Edits to an Antibody Interface on a FeoA Domain Protein from Planctomycetota

The only aromatic side chain at this binding site is a phenylalanine on a strand of the target, a FeoA domain protein from Planctomycetota. Around it lie apolar neighbours and two acidic residues, and a short helix beside the strands adds a proline, a leucine and a lysine. The site therefore offers a binder both greasy surface and charge. The binder is an antibody Fv, a heavy-chain and a light-chain variable domain, and residues are numbered sequentially along each chain as shown.

Target sequence: MSANPVPLDTLKPEDHGVIVDMSGDPCHLKRLQEIGLQVGCNVRMVCPGKPCMICVEGRRLSLRLDEQAEIFVATDDASHC

Starting binder sequence: VH: QVQLQESGGDLVKPGGSLRLSCAASGFNFSYLEMNWVRQAPGKGLEWLSSINPYSGKTNYADSVKGRFTISRDNAKNSLYLQMNSLRAEDTAVYYCARLPSVVKLSSSSYYWGQGTLVTVSS VL: QSALTQPPSASGSPGQSVTISCTGTSSDLVGGDFVSWYQQHPGKAPKLMIYEVSKRPSGVPDRFSGSKSGNTASLTVSGLQAEDEADYFCSSITRSNKYVFGGGTKLTVL

Co-folded model of the target and the binder:
Amino acid sequence: MSANPVPLDTLKPEDHGVIVDMSGDPCHLKRLQEIGLQVGCNVRMVCPGKPCMICVEGRRLSLRLDEQAEIFVATDDASHC
Amino acid sequence: QVQLQESGGDLVKPGGSLRLSCAASGFNFSYLEMNWVRQAPGKGLEWLSSINPYSGKTNYADSVKGRFTISRDNAKNSLYLQMNSLRAEDTAVYYCARLPSVVKLSSSSYYWGQGTLVTVSS
Amino acid sequence: QSALTQPPSASGSPGQSVTISCTGTSSDLVGGDFVSWYQQHPGKAPKLMIYEVSKRPSGVPDRFSGSKSGNTASLTVSGLQAEDEADYFCSSITRSNKYVFGGGTKLTVL
Repeated sequence: MSANPVPLDTLKPEDHGVIVDMSGDPCHLKRLQEIGLQVGCNVRMVCPGKPCMICVEGRRLSLRLDEQAEIFVATDDASHC
Repeated sequence: QVQLQESGGDLVKPGGSLRLSCAASGFNFSYLEMNWVRQAPGKGLEWLSSINPYSGKTNYADSVKGRFTISRDNAKNSLYLQMNSLRAEDTAVYYCARLPSVVKLSSSSYYWGQGTLVTVSS
Repeated sequence: QSALTQPPSASGSPGQSVTISCTGTSSDLVGGDFVSWYQQHPGKAPKLMIYEVSKRPSGVPDRFSGSKSGNTASLTVSGLQAEDEADYFCSSITRSNKYVFGGGTKLTVL
């Protein structure tokens, strides 16, 4: 059921999935995880862009991903069939 | 059963090249950042390199940058280390490993292989 | 030079507690929150005993514990047993996302 992982910033509005990995500056990744952006969390794209707005476990977050972190999301492949 | 098995260790002359392989089984290799770590005889551990499973981004210790190349083949559950311009100080047991990272995973399983010996000598 | 400094040796008698220190000396390290400890018996691969300062992987006895204060992390082995005689290495992650290892501590059970 899981899709191949894609970068979070490539999601369209209302796309959703599960965070499977993150990469980037260790201090920034630590801070993101402390505010709830962790592997295993469900995410939904609200407003793509730089910054983007996402919903993580029911909370909205504004993220600037290009400079500090890459976040990889497994999406539901069934939505493409 | 989780298994990491290194291979390709050999005796080589200085300036030579060698390619190490690490075969993985019993876990989701394609989702995990993998590492090479070495230990010279009677010495401590030295991290060498890592490769991200999704982006393919690599990182290297200064001691091997420009001479060693890490790569992976997720379809074959395999990790590789191409070692060029080998020197006597590269003599060590080489391990492939999944190390704890800054990214917290839902699984806390961490693995090391048994190692493969590389000897660089005239 | 290692960014992580460990004493070269430590010792204790069976049943006692021994603490091994690991001190970070570089501003390049990620705050000390990502300290790991490895046990290595002669001729064997390292085994992860502690990660994220104080967490134990499955199968590691609770007599192994980790902590930190300031720039110093500590591994404590309580109820010391003969099989605890081994080399112990601390490890952390630099700000450039590279791993570093301490020089190791040889633990002797008297």

Everything reported here, the structures and the outcomes alike, is computed by a model, and nothing has been measured at the bench.

In the starting design, the heavy chain covers the strands. The Tyr54 side chain in CDR-H2 rests on the target's Pro5, Val20, Asp21 and Phe72, while Asn52 hydrogen-bonds to Asp21 and Lys57 forms a salt bridge with Glu70. CDR-H3 reaches the target's helix and the residues around it, and the light chain meets the helix mainly at Pro26 and Lys30. Each mutant below carries one edit and is compared with the parent sequence, meaning the best design up to that point.

The first edit is light-chain Arg95 to Lys, in CDR-L3. The mutant is expected to be a weaker binder than the parent sequence. Arg95 makes only slight contact with the target's Asp25, Pro26 and Cys27, and the model does not place the new lysine reliably. Both side chains are positively charged, so loss of charge cannot be the reason, and such light contacts leave the result largely unexplained. Arg95 stays.

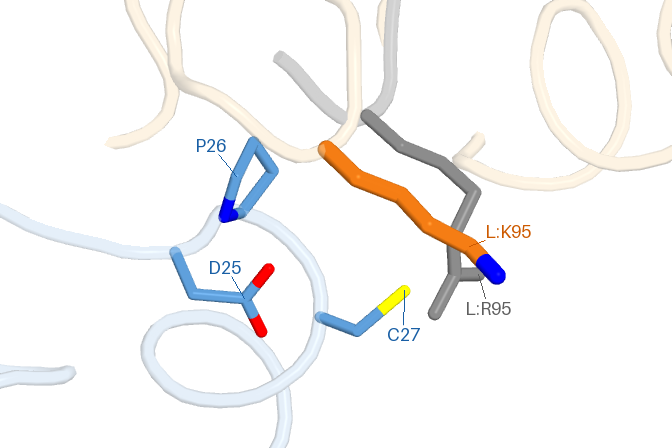
Close-up of light-chain Arg95 to Lys near the target's Asp25, Pro26 and Cys27, with the old side chain in gray, the new one in orange and the target's residues in blue. Dashes in these pictures mark polar contacts in a single prediction; a bond that most other predictions lack is treated as absent in the text.

Two positions further along the same loop, light-chain Asn97 is changed to Arg. This edit is predicted to weaken binding. Asn97 sits against the target's Pro26, a compact apolar surface, and no trustworthy position is obtained for the arginine. A plausible reason is that a much longer, charged side chain is a poor replacement in a place that asparagine fills. The parent sequence is unchanged.

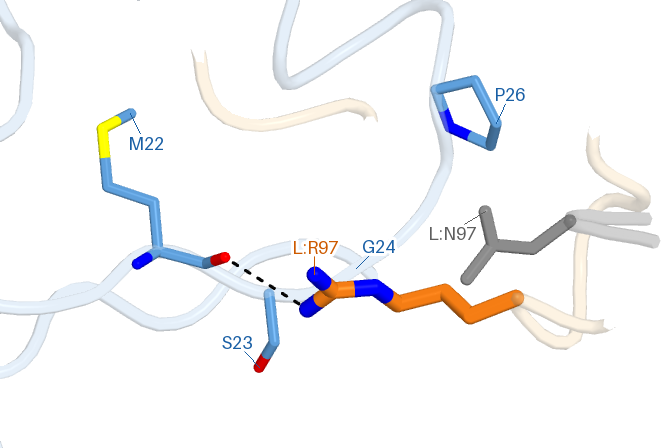
Close-up of light-chain Asn97 to Arg, with the target's Met22, Ser23, Gly24 and Pro26.

In CDR-H3, heavy-chain Val102 is changed to Asn. The mutant is inferior by the score. Val102 rests on the target's Pro26 and Leu29, and its backbone hydrogen-bonds to Gln33. The modelled complex is too uncertain to show what Asn102 does instead. The likely cause is polarity: asparagine is similar in size to valine but offers a polar group to two apolar residues. Val102 is kept.

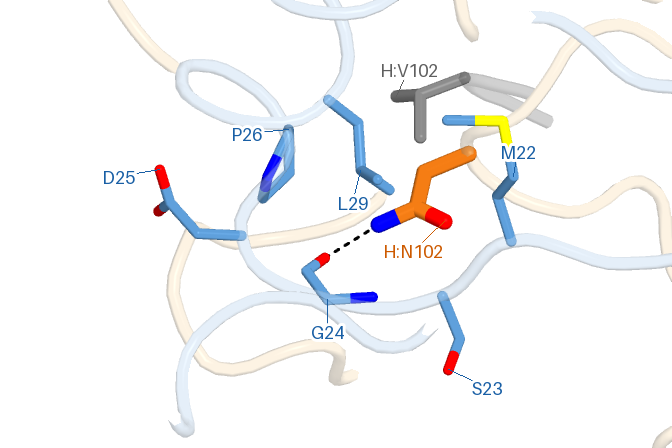
Close-up of heavy-chain Val102 to Asn, with the target's Pro26 and Leu29 among the residues drawn.

Heavy-chain Lys104, also in CDR-H3, is next changed to Asn. This edit is expected to hurt. The one contact listed for Lys104 is a hydrogen bond from its backbone to the target's Gln33, and the mutant's pose is not dependable enough to tell whether that bond survives. Since the lysine side chain has no listed contact of its own, the contacts do not explain why replacing it should matter. The parent sequence still has Lys104.

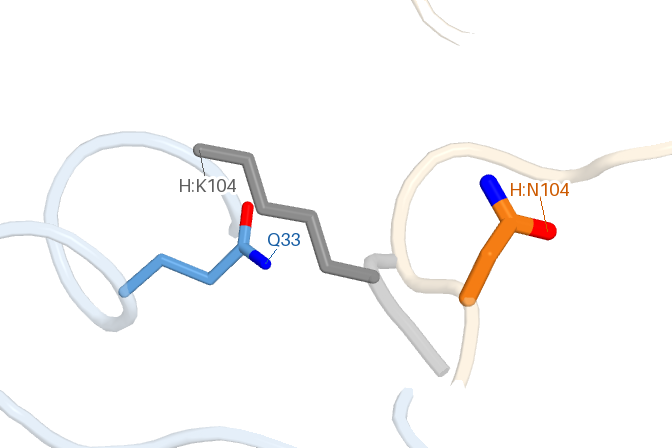
Close-up of heavy-chain Lys104 to Asn, with the target's Gln33.

On the light chain, Asp33 in CDR-L1 is changed to Ala. The mutant is predicted to be a weaker binder. Asp33 lies against the target's Lys30 and forms a salt bridge with it. Alanine has no charge and cannot form that bridge, which is the probable reason for the decline, although the mutant's own pose is unreliable. Asp33 remains.

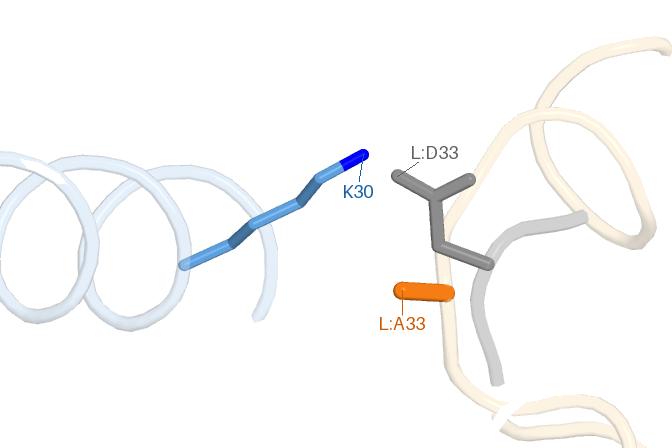
Close-up of light-chain Asp33 to Ala, the variant laid onto the earlier design's pose, with the target's Lys30.

Heavy-chain Lys104 is then changed a second time, now to Thr. Again the edit is predicted to be harmful. The backbone hydrogen bond to the target's Gln33 is the contact at stake, and again the model offers no firm view of the replacement. Asparagine and threonine are both shorter than lysine and uncharged, so the position seems to favor the long, basic side chain, but no contact shows what that side chain contributes. The parent sequence is still the starting design.

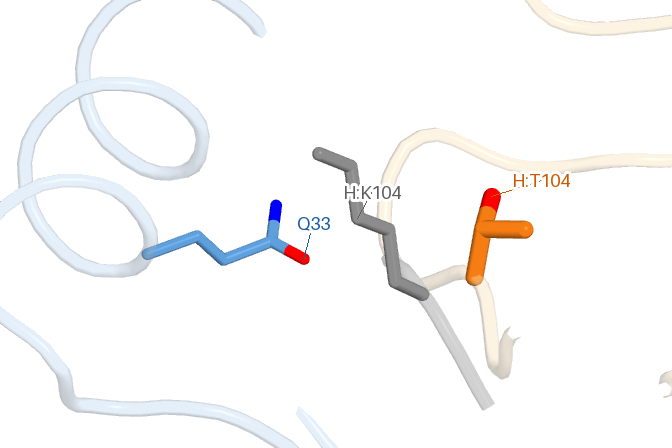
Close-up of heavy-chain Lys104 to Thr, with the target's Gln33.

In CDR-H2, heavy-chain Tyr54 is changed to Phe, which removes a single hydroxyl group. The mutant is expected to be a much stronger binder. Phe54 rests on the same four target residues as Tyr54 did: Pro5, Val20, Asp21 and Phe72. Elsewhere, heavy-chain Tyr31 gains a contact with the target's Val20, while the salt bridge between heavy-chain Lys57 and the target's Glu70 disappears from the model. One reading is that the hydroxyl had no partner in a mostly apolar pocket, so losing it costs nothing and suits the surroundings better. The listed contacts alone do not account for so large a gain. This edit is carried forward, and the parent sequence now has Phe54.

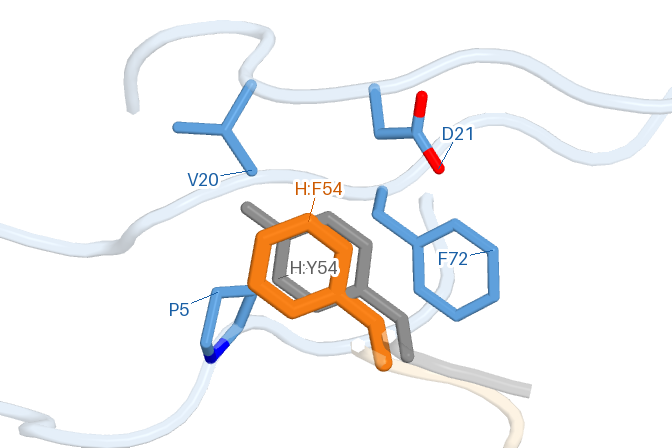
Close-up of heavy-chain Tyr54 to Phe, with the target's Pro5, Val20, Asp21 and Phe72.

The opposite kind of change, adding a hydroxyl, is made at light-chain Phe34 in CDR-L1, which becomes Tyr. The edit is predicted to be harmless, leaving the mutant about level with the parent sequence. Phe34 lies against the target's Lys30; Tyr34 has only slight contact with Pro26, Lys30 and Gln33. Both are aromatic and of similar size, which may be why the exchange matters so little. Phe34 is retained.

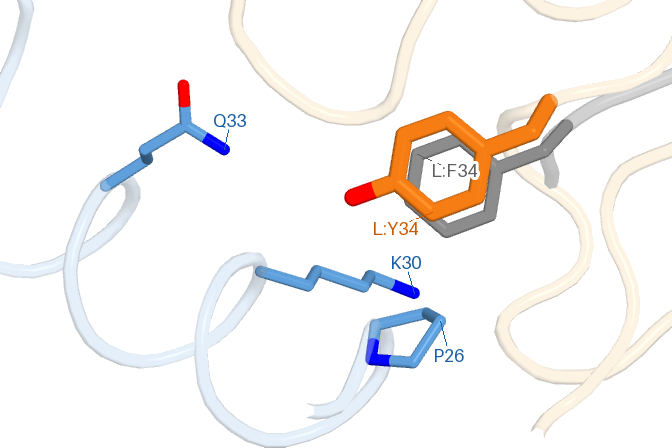
Close-up of light-chain Phe34 to Tyr, with the target's Pro26, Lys30 and Gln33.

Light-chain Asn97 is edited again, this time to Tyr. The mutant is inferior by the score. In the current parent sequence, the Asn97 side chain hydrogen-bonds to the backbone of the target's Gly24 and also rests on Pro26. Tyr97 keeps the contact with Pro26 but loses the hydrogen bond, and that loss is the likeliest reason for the weaker prediction. Asn97 stays in place.

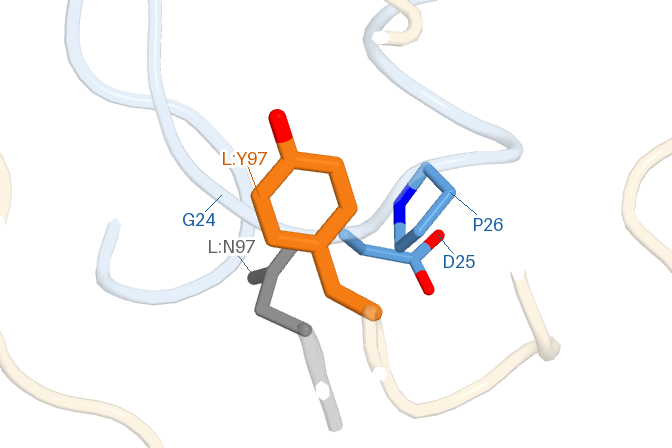
Close-up of light-chain Asn97 to Tyr, with the target's Gly24, Asp25 and Pro26.

Heavy-chain Ser55, next to Phe54 in CDR-H2, is changed to Asp. This edit is predicted to weaken binding severely. Ser55 is a small residue resting on the target's Phe72, and the model finds no reliable arrangement for Asp55. The aspartate brings a negative charge to an aromatic surface with the acidic Glu70 nearby, which probably makes it unwelcome. The parent sequence keeps Ser55.

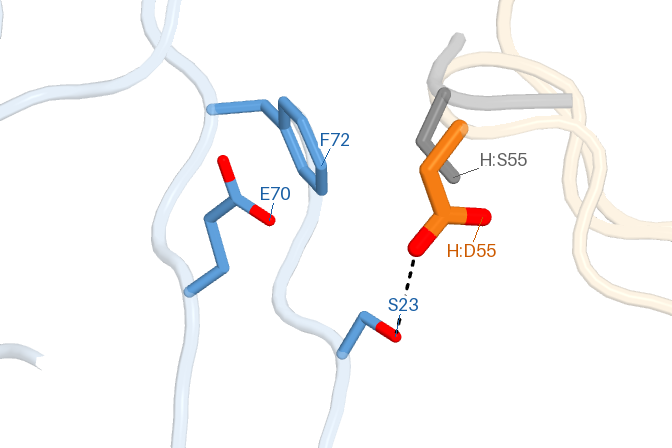
Close-up of heavy-chain Ser55 to Asp, with the target's Ser23, Glu70 and Phe72.

Light-chain Val30, in CDR-L1, is changed to Ile, a slightly larger side chain of the same apolar kind. No real change in binding is predicted. Val30 rests on the target's Pro26, and Ile30 does the same while also reaching Cys27. Against this, light-chain Asp33 no longer lies against Lys30. The small gain and the small loss may offset each other. Val30 is not replaced.

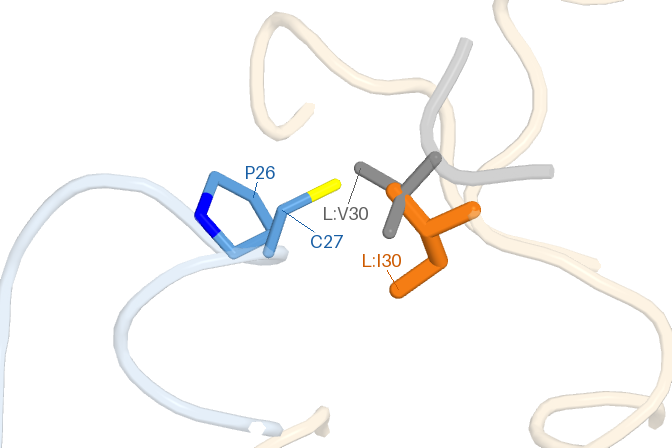
Close-up of light-chain Val30 to Ile, with the target's Pro26 and Cys27.

At heavy-chain position 54, Phe is now changed to Ser. The mutant is expected to be a weaker binder than its parent. Ser54 gains a hydrogen bond to the target's Asp21 and still touches Asp21 and Phe72, but it no longer reaches Pro5 or Val20, and light-chain Asp33 loses its packing against Lys30. The new hydrogen bond apparently does not make up for the apolar contact given up by so small a side chain. Phe54 remains.

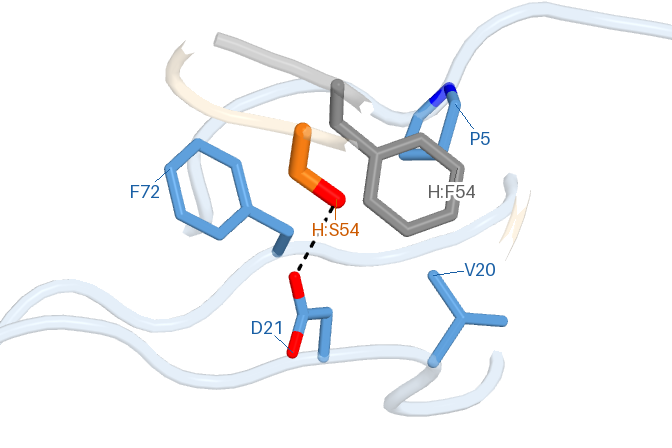
Close-up of heavy-chain Phe54 to Ser, with the target's Pro5, Val20, Asp21 and Phe72.

In CDR-L3, light-chain Thr94 is changed to Ser. By the score, the two versions are practically equal. Threonine and serine alike make only marginal contact with the target's Pro26, and they differ by one methyl group, so little change would be expected. Thr94 is kept.

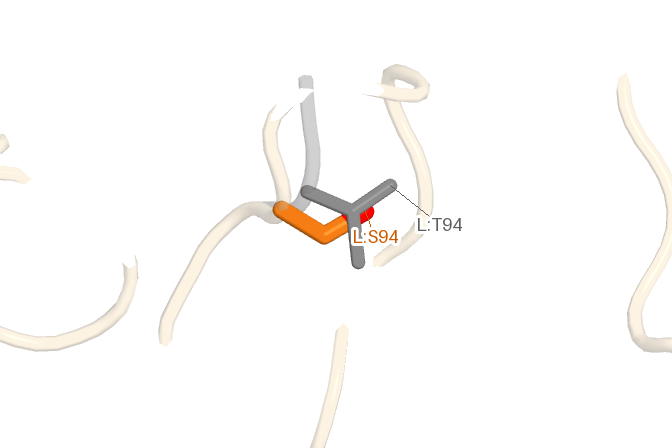
Close-up of light-chain Thr94 to Ser, with no target residue close enough to be drawn.

Heavy-chain Ser55 is changed once more, from one of the smaller side chains to the largest, Trp. The edit is expected to hurt badly. Trp55 does contact the target's Pro7 and Phe72, but heavy-chain Phe54 loses its packing on Phe72 and heavy-chain Tyr31 loses its contact with Val20. The bulk of tryptophan seems to displace neighbours that were already well used. Ser55 stays.

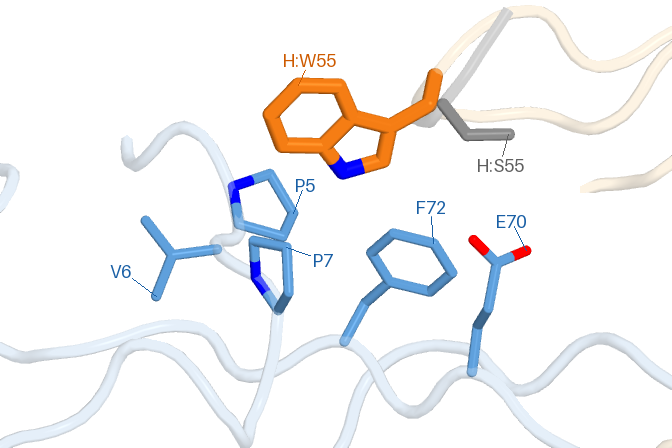
Close-up of heavy-chain Ser55 to Trp, with the target's Pro7 and Phe72 among the residues drawn.

Finally, heavy-chain Asn52 in CDR-H2 is changed to Arg. The mutant is superior by the score, a plain improvement on the parent sequence. Asn52 makes a hydrogen bond to the target's Asp21. Arg52 forms a salt bridge with Asp21 instead, and its side chain also hydrogen-bonds to the backbone of Met22 and rests on Ser23. Heavy-chain Pro53 now touches Asp21, and the salt bridge between heavy-chain Lys57 and the target's Glu70 returns, while light-chain Asp33 loses its packing on Lys30. The positive charge facing Asp21 is the most natural explanation. This edit is carried forward.

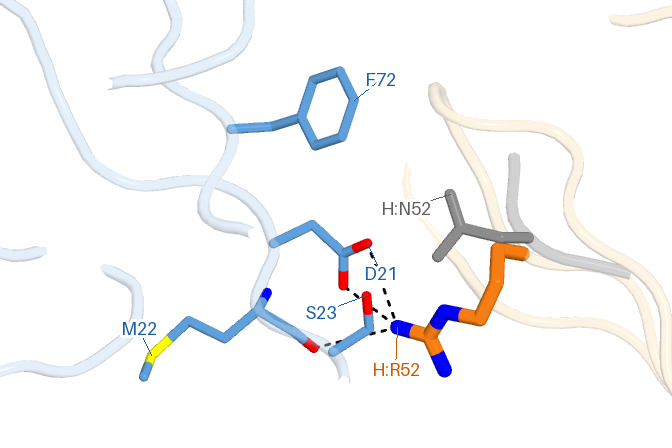
Close-up of heavy-chain Asn52 to Arg, with the target's Asp21, Met22, Ser23 and Phe72.

The best design overall is therefore the starting antibody with two heavy-chain edits, Tyr54 to Phe and Asn52 to Arg. It is predicted to bind much more strongly than the starting design, though its modelled interface is held with only moderate confidence.

Final binder sequence: VH: QVQLQESGGDLVKPGGSLRLSCAASGFNFSYLEMNWVRQAPGKGLEWLSSIRPFSGKTNYADSVKGRFTISRDNAKNSLYLQMNSLRAEDTAVYYCARLPSVVKLSSSSYYWGQGTLVTVSS VL: QSALTQPPSASGSPGQSVTISCTGTSSDLVGGDFVSWYQQHPGKAPKLMIYEVSKRPSGVPDRFSGSKSGNTASLTVSGLQAEDEADYFCSSITRSNKYVFGGGTKLTVL

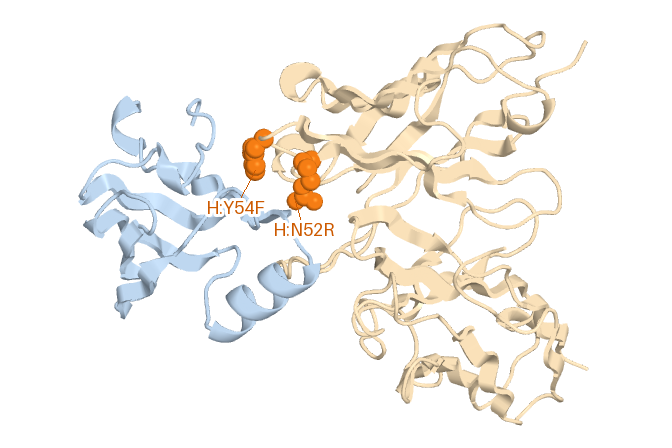
The whole final complex, with the target in pale blue, the binder in pale orange and the side chains that differ from the start as orange spheres.

Taken together, the predictions favor a binder that matches this target's mixture of apolar surface and charge. Heavy-chain position 54 carries the apolar contact with Pro5, Val20 and Phe72, and it favors phenylalanine over both tyrosine and serine. Beside it, position 55 should stay small and uncharged, since aspartate and tryptophan are both predicted to be very harmful. Position 52 favors a positive charge facing the target's Asp21, although arginine is tried there only with Phe54 already present. Position 102 favors an apolar side chain against Pro26 and Leu29, and position 104 favors lysine for reasons the contacts do not reveal. On the light chain, position 33 calls for an acid opposite Lys30, and position 97 for asparagine rather than a larger arginine or tyrosine. Position 95 favors arginine even over lysine, again without a clear cause. Light-chain positions 30, 34 and 94 tolerate close relatives, so similar swaps there promise little. Heavy-chain Lys57, Val103 and Leu105 also touch the target, but they are never varied, and their importance remains open.